The target is the probable transcription termination protein NusA, from Archaea.

Target sequence: MARVRLSMEDMALIASFDRITGASAVDVVRDDDGERIIFVVRAKQLGKAIGRGGANVKAAADAFGRTIDVVEMAETAEEFVKSALAPARVEDVKIIVHRDGNRVASVTVKTEDRGIAIGRDGRNVARARMLARRHFDLSNVVIA

Starting binder sequence: SEEEDEEDYEDYMVYKYYLAVKDFVEELYADDEEKIEEFFDEAEELFKRGDIKELRELLDEVMEEVQEKKEEQQ

All structures, and all judgments of whether binding rose, fell or held, were computed rather than measured.

## Design 1

The p.Asp11Pro/p.Tyr15Leu variant was predicted to bind far more weakly than the starting binder, the first incumbent. Both substitutions lay in helix 1. Asp11 had hydrogen-bonded to the backbone of target Gly53, while Tyr15 had rested against target Ile50, Val57 and Ile68 and hydrogen-bonded to the Ile68 backbone. No reliable complex emerged. Proline disrupts helices and leucine lacks tyrosine's ring and hydroxyl, so either could have been responsible.

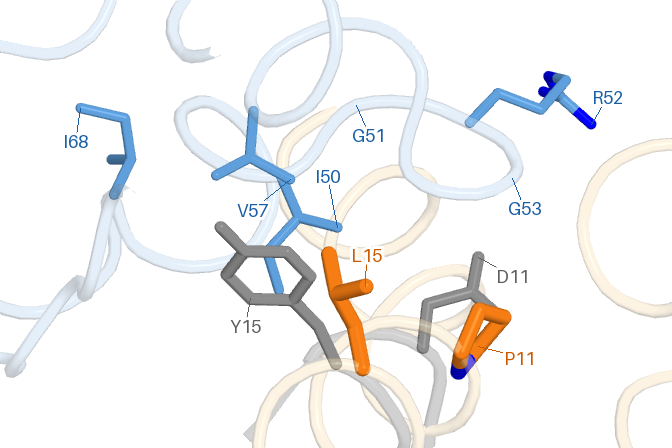
The p.Asp11Pro/p.Tyr15Leu sites near target Ile50, Gly53, Val57 and Ile68, with old side chains gray, new ones orange and target residues blue. The close-ups each come from a single predicted structure, whose polar contacts are dashed; the discussion ignores those that don't recur across predictions.

## Design 2

With p.Tyr15Arg/p.Lys16Tyr, predicted affinity fell far below the incumbent's. The binder sat differently: Arg15 lay against target Pro87 and Ile116, while Tyr16 reached target Leu46, Ile50 and Val70. The salt bridge from binder Lys16 to target Asp69 was gone. A charged side chain probably suited Tyr15's hydrophobic site poorly, although the rearrangement obscured each substitution's role.

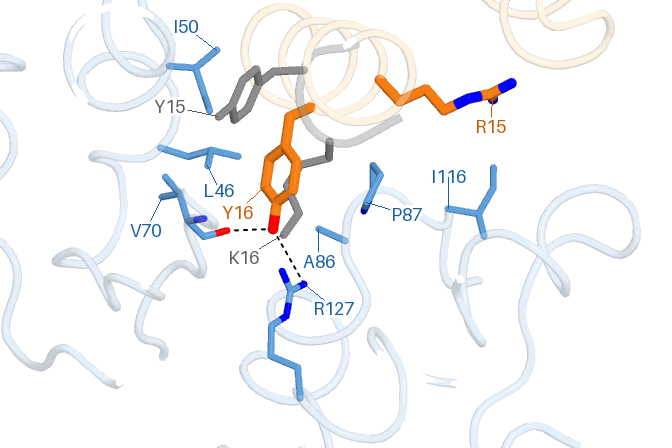
The p.Tyr15Arg/p.Lys16Tyr substitutions with target Leu46, Ile50, Val70, Pro87 and Ile116.

## Design 3

Introducing p.Tyr12Val/p.Glu27Arg was expected to lower binding sharply, and left the binder's placement uncertain. In helix 1, Tyr12 had covered target Leu46, Ile50 and Val70 and hydrogen-bonded to the Val70 backbone. Valine is much shorter and has no polar side-chain group. Arg27, meanwhile, put a positive charge where glutamate had lain against target Arg120, another plausible cost.

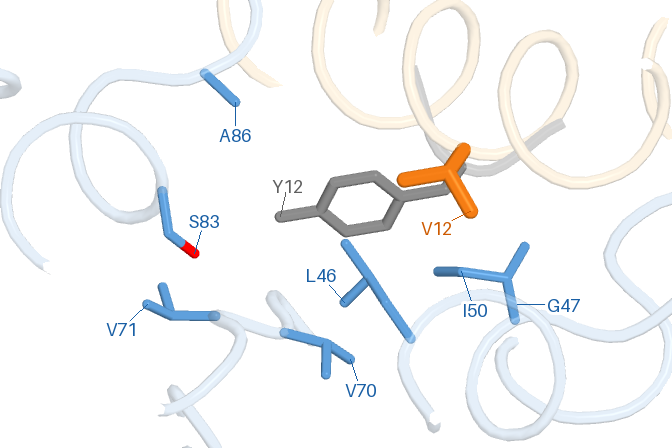
The p.Tyr12Val site with target Leu46, Ile50 and Val70.

## Design 4

The computed effect of p.Leu19Ser/p.Glu44Ile on affinity was strongly detrimental, again without a dependable binding position. Binder Leu19 had leaned on Asp69 in a target strand, whereas Glu44, in helix 2, had only grazed target Lys58. Small, polar serine may have removed useful packing and weakened helix 1, but its effect was not isolated.

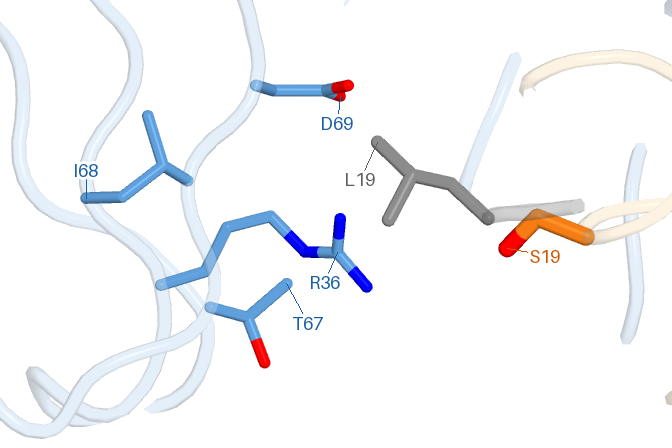
The p.Leu19Ser site with target Arg36, Thr67, Ile68 and Asp69.

## Design 5

The p.Asp8Gly/p.Tyr17Phe variant was a stronger predicted binder than the incumbent and replaced it. Both substitutions trimmed helix 1. Gly8 kept only a trace of aspartate's contact with target Gly47, and Phe17 stayed against target Pro87 but left Ile116. Helix 3 now engaged, with binder Leu59 meeting target Ile116 and binder Arg56 forming a salt bridge to target Asp113. The smaller residues perhaps let the binder settle differently, though neither could be credited alone.

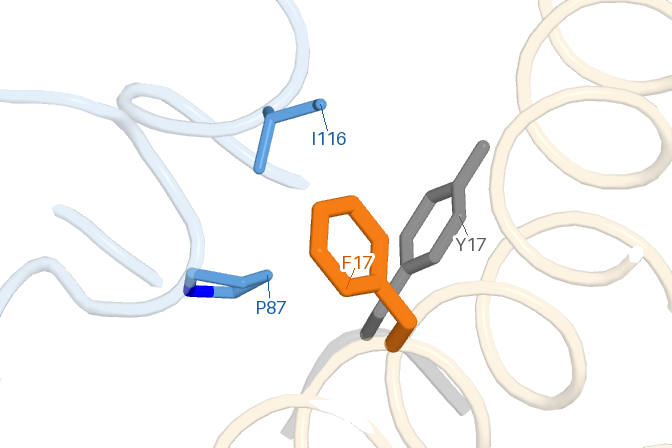
The p.Tyr17Phe substitution with target Pro87 and Ile116.

## Design 6

Under p.Gly8Asp/p.Phe24Arg, modelled affinity dropped steeply from the incumbent's. Asp8 regained its contact with target Gly47, but the contacts of binder Arg56 and Leu59 disappeared. Phe24, in helix 1, had lain against target Gly119 and Arg120, which Arg24 only skimmed. Losing a flat ring and placing like charges together probably hurt, on top of any cost of restoring Asp8.

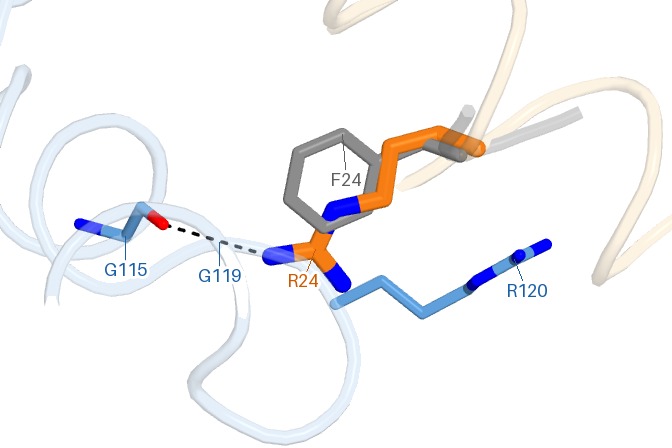
The p.Phe24Arg substitution with target Gly115, Gly119 and Arg120.

## Design 7

Introducing p.Glu7Gln/p.Glu26Pro lowered predicted binding. Binder position 7 went from no lasting contact to a faint one with target Arg52. Binder Glu26 had formed a salt bridge with target Arg120, and proline offered no replacement. That loss, or proline's strain on helix 1, seemed the likelier cause.

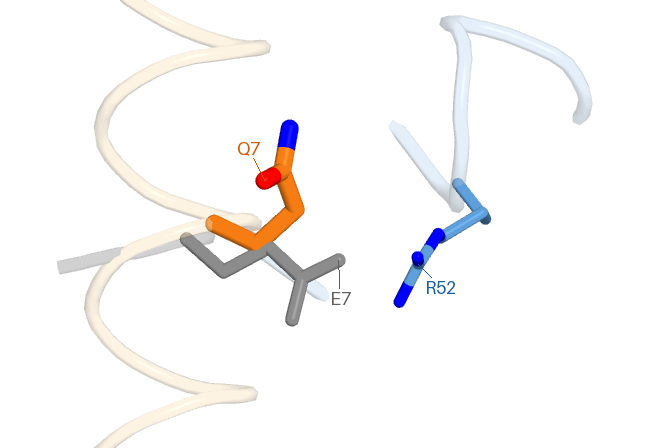
The p.Glu7Gln substitution beside target Arg52.

## Design 8

The expected effect of p.Lys16Arg/p.Leu59Met on affinity was detrimental. Binder Arg16 kept the salt bridge to target Asp69 and added hydrogen bonds to target Asn124 and the Ala86 backbone. Met59 still met target Ile116, while binder Leu19 shifted from target Asp69 to Thr67. These contacts did not explain the decline, a reminder that extra hydrogen bonds need not improve a design.

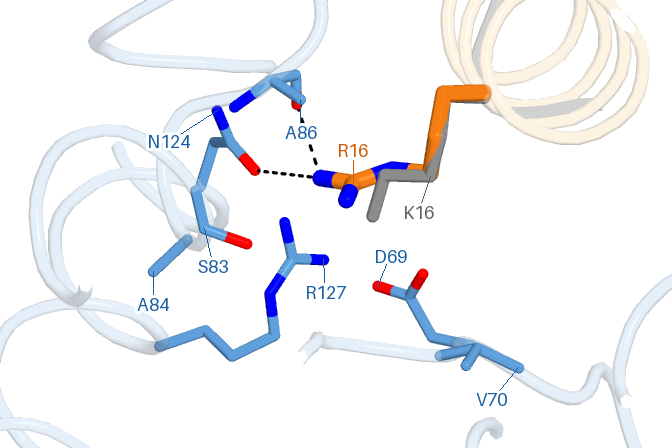
The p.Lys16Arg substitution with target Asp69, Ala86 and Asn124.

## Design 9

The p.Tyr15Trp/p.Phe17Leu variant was predicted to bind about as well as the incumbent, which stayed in place. Trp15 still lay against target Ile50 and Val57, reached Lys58, and preserved the hydrogen bond to the Ile68 backbone. Leu17 maintained the contact with target Pro87. Tryptophan, like tyrosine, combines an aromatic surface with a hydrogen-bond donor, which may explain the tolerance.

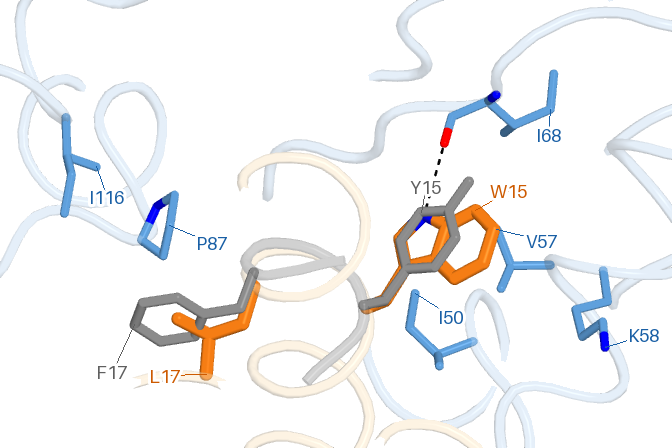
The p.Tyr15Trp/p.Phe17Leu substitutions with target Ile50, Val57, Lys58, Ile68 and Pro87.

## Design 10

With p.Tyr12Pro/p.Phe47Leu, computed affinity was greatly diminished, and no trustworthy arrangement was found. Proline removed the binder ring covering target Leu46, Ile50 and Val70, along with its hydrogen bond, and probably distorted helix 1. The loss of Phe47, in helix 2 against target Gly54, may also have mattered. As in design 3, a large decline accompanied a small residue at position 12.

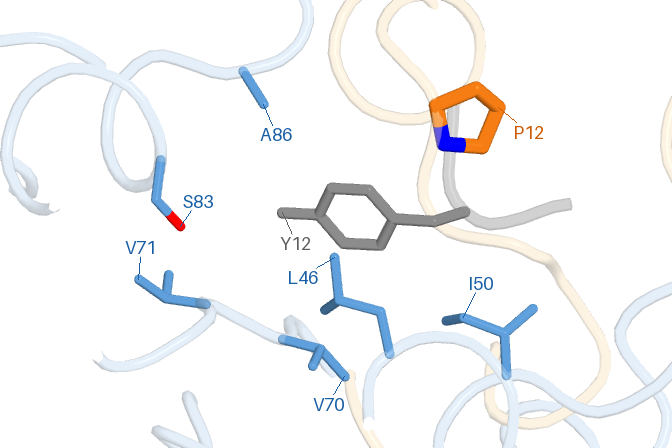
The p.Tyr12Pro variant laid onto the incumbent's pose, with target Leu46, Ile50 and Val70.

## Design 11

Introducing p.Glu4Ala/p.Leu59Asp was predicted to reduce binding severely. Binder position 4 made no persistent target contact before or after. Leu59 had rested against target Ile116, whereas Asp59 hardly reached it. The likely problem was a short, charged side chain facing a hydrophobic one.

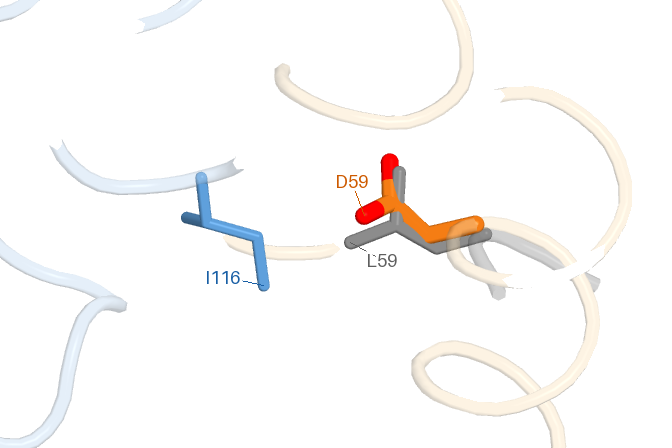
The p.Leu59Asp substitution beside target Ile116.

## Design 12

The modelled effect of p.Glu27Trp/p.Glu72Ala on affinity was unfavorable. Binder Glu27 had lain against target Arg120, though also near the like-charged Asp121, and Trp27 only brushed Arg120. Position 72, in helix 3, stayed off the interface. Binder Arg56 and Leu59 lost their target partners, suggesting a cost that extended beyond the substituted sites.

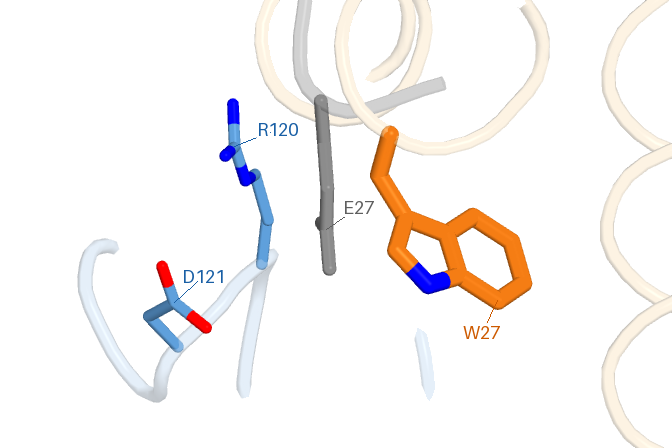
The p.Glu27Trp substitution of design 12 with target Arg120 and Asp121.

## Design 13

The p.Glu26Lys/p.Arg56Pro variant was a weaker predicted binder than the incumbent. Binder Glu26 lost its salt bridge to target Arg120, binder Arg56 lost its bridge to target Asp113, and neither replacement held a contact. Charge reversal at position 26 was a plausible cause, echoing design 7, but proline could also have disturbed helix 3.

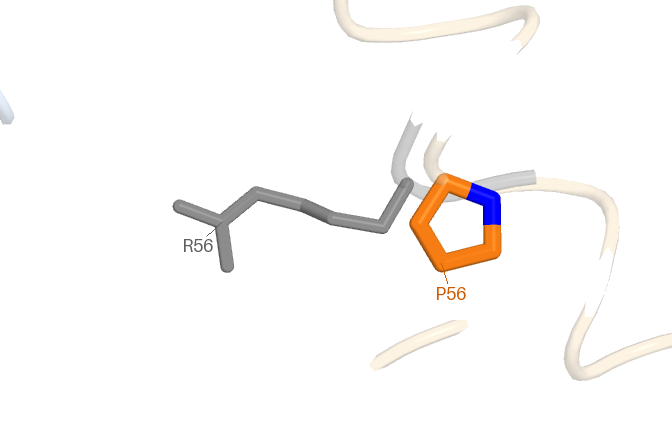
The p.Arg56Pro site with the old binder laid onto the new pose and no target residue close enough to draw.

## Design 14

With p.Glu27Trp/p.Glu45Asp, expected affinity was diminished. This time binder Trp27 did lie against target Arg120, yet Arg56 and Leu59 again disengaged. Position 45, in helix 2, had no stable target contact either way. Having declined alongside two different off-interface substitutions, Trp27 was the common suspect, perhaps because its bulk shifted the binder.

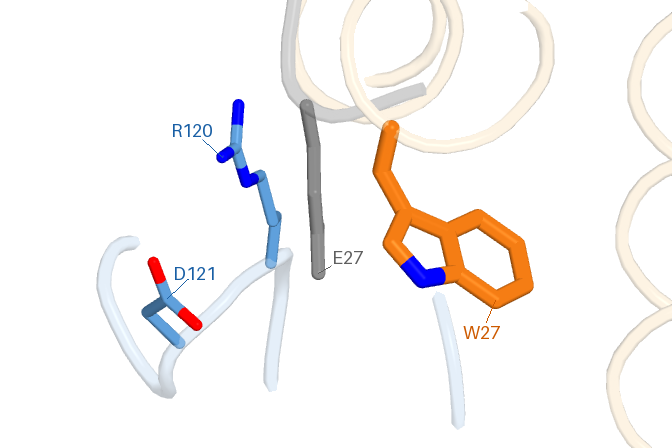
The p.Glu27Trp substitution of design 14 with target Arg120 and Asp121.

## Design 15

Introducing p.Asp11Tyr/p.Phe17Leu lowered computed binding greatly. Binder Asp11 had lightly touched the target from Ile50 to Gly53, whereas Tyr11 pressed against Gly53. Leu17 met target Pro87 and Ile116. Salt bridges from binder Glu26 and Glu44 disappeared, although Glu27 gained one. Since Leu17 had been tolerated in design 9, suspicion fell on Tyr11, possibly too bulky beside this glycine-rich loop.

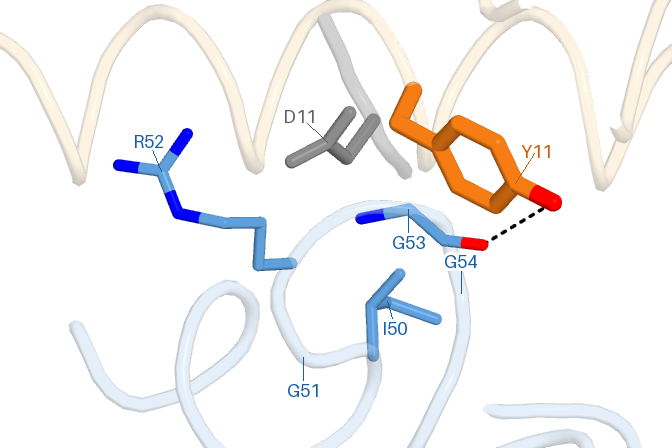
The p.Asp11Tyr substitution with target Ile50, Gly51, Arg52, Gly53 and Gly54.

## Design 16

The predicted effect of p.Glu10Arg/p.Tyr12Trp on affinity was beneficial, and this design became the incumbent. Binder Trp12 kept tyrosine's contacts with target Leu46, Ile50 and Val70, including the backbone hydrogen bond, and extended to Ser83 and Ala86. Binder Phe24 also reached target Ile116. The larger ring probably filled its site better, although Arg10, which made no lasting target contact, could have helped through charge or helix stability.

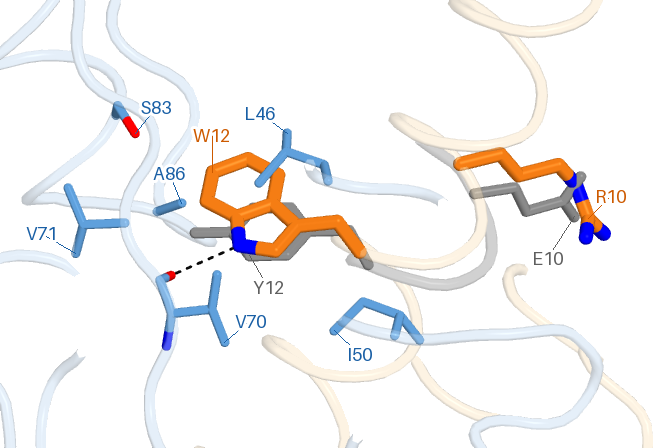
The p.Glu10Arg/p.Tyr12Trp substitutions with target Leu46, Ile50, Val70, Ser83 and Ala86.

## Design 17

The p.Glu44Asp/p.Arg56Ser variant was predicted to bind about equally to the incumbent, which was retained. The shorter side chains gave up binder Glu44's salt bridge to target Lys58 and binder Arg56's to target Asp113. However, Arg56 had also sat near target Arg89, and binder Lys48 no longer approached Lys58. Relief of those repulsions may have offset the losses, or the bridges may have contributed little.

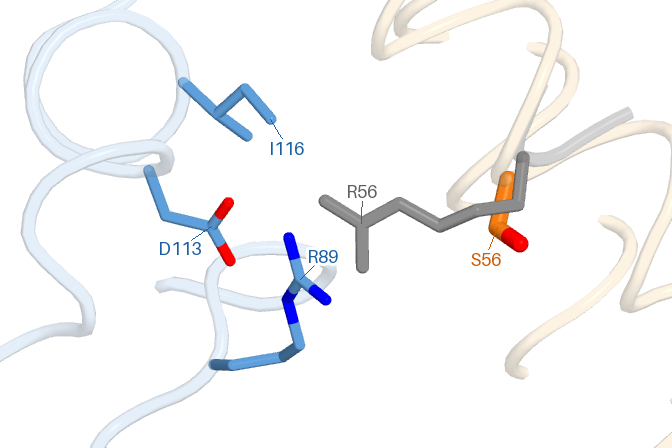
The p.Arg56Ser substitution with target Arg89, Asp113 and Ile116.

## Design 18

With p.Tyr15Phe/p.Arg56Asp, modelled affinity fell far below the incumbent's. Binder Phe15 kept the contacts with target Ile50, Val57 and Ile68 but, lacking a hydroxyl, lost the backbone hydrogen bond. Asp56 made no lasting contact. Because serine had been tolerated there, losing arginine alone seemed an insufficient explanation. The missing hydrogen bond, repulsion between binder Asp56 and target Asp113, or both were more plausible.

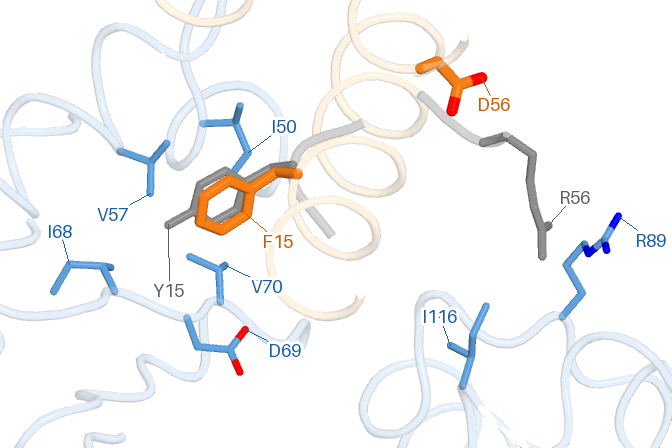
The p.Tyr15Phe/p.Arg56Asp substitutions with target Ile50, Val57, Ile68, Arg89 and Ile116.

## What the predictions favored

Design 16 was the best overall, carrying p.Asp8Gly/p.Glu10Arg/p.Tyr12Trp/p.Tyr17Phe. It was predicted to bind far better than the starting binder, with a confidently modelled interface.

Final binder sequence: SEEEDEEGYRDWMVYKFYLAVKDFVEELYADDEEKIEEFFDEAEELFKRGDIKELRELLDEVMEEVQEKKEEQQ

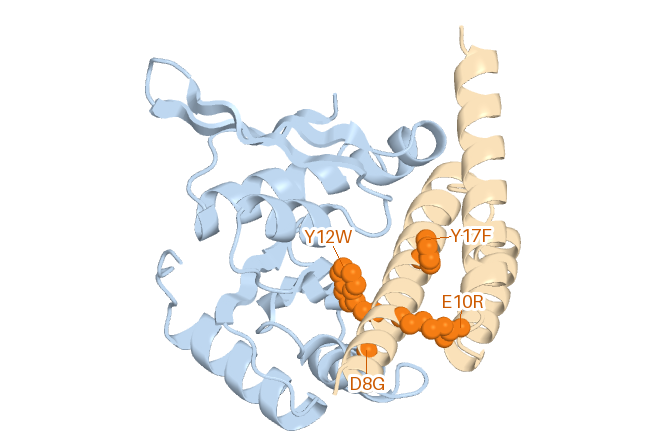
The final complex, with the target pale blue, the binder pale orange and side chains that differ from the start as orange spheres.

Substitutions came in pairs, so single-position preferences remained inferences. Above all, the predictions favored aromatic hydrogen-bond donors at binder positions 12 and 15. Trp12 covered target Leu46, Ile50, Val70, Ser83 and Ala86 while bonding to the Val70 backbone. Tyrosine or tryptophan at 15 lay against target Ile50 and Val57 while bonding to the Ile68 backbone.

Around these, they favored hydrophobic binder side chains: phenylalanine or leucine at 17 against target Pro87, Leu19 against target Asp69, Phe24 against target Ile116, Gly119 and Arg120, and Leu59 against target Ile116. The favored charges were binder Lys16 opposite target Asp69, and binder Glu26 and Glu27 near target Arg120. Binder Asp23 paired with target Arg36 but was never varied, while the salt bridges from binder positions 44 and 56 appeared dispensable.

The predictions argued against proline in the binder's helices, small residues at 12 or 19, loss of the donor at 15, bulky rings at 11 or 27, positive charge facing target Arg120, and aspartate at 59 or possibly 56.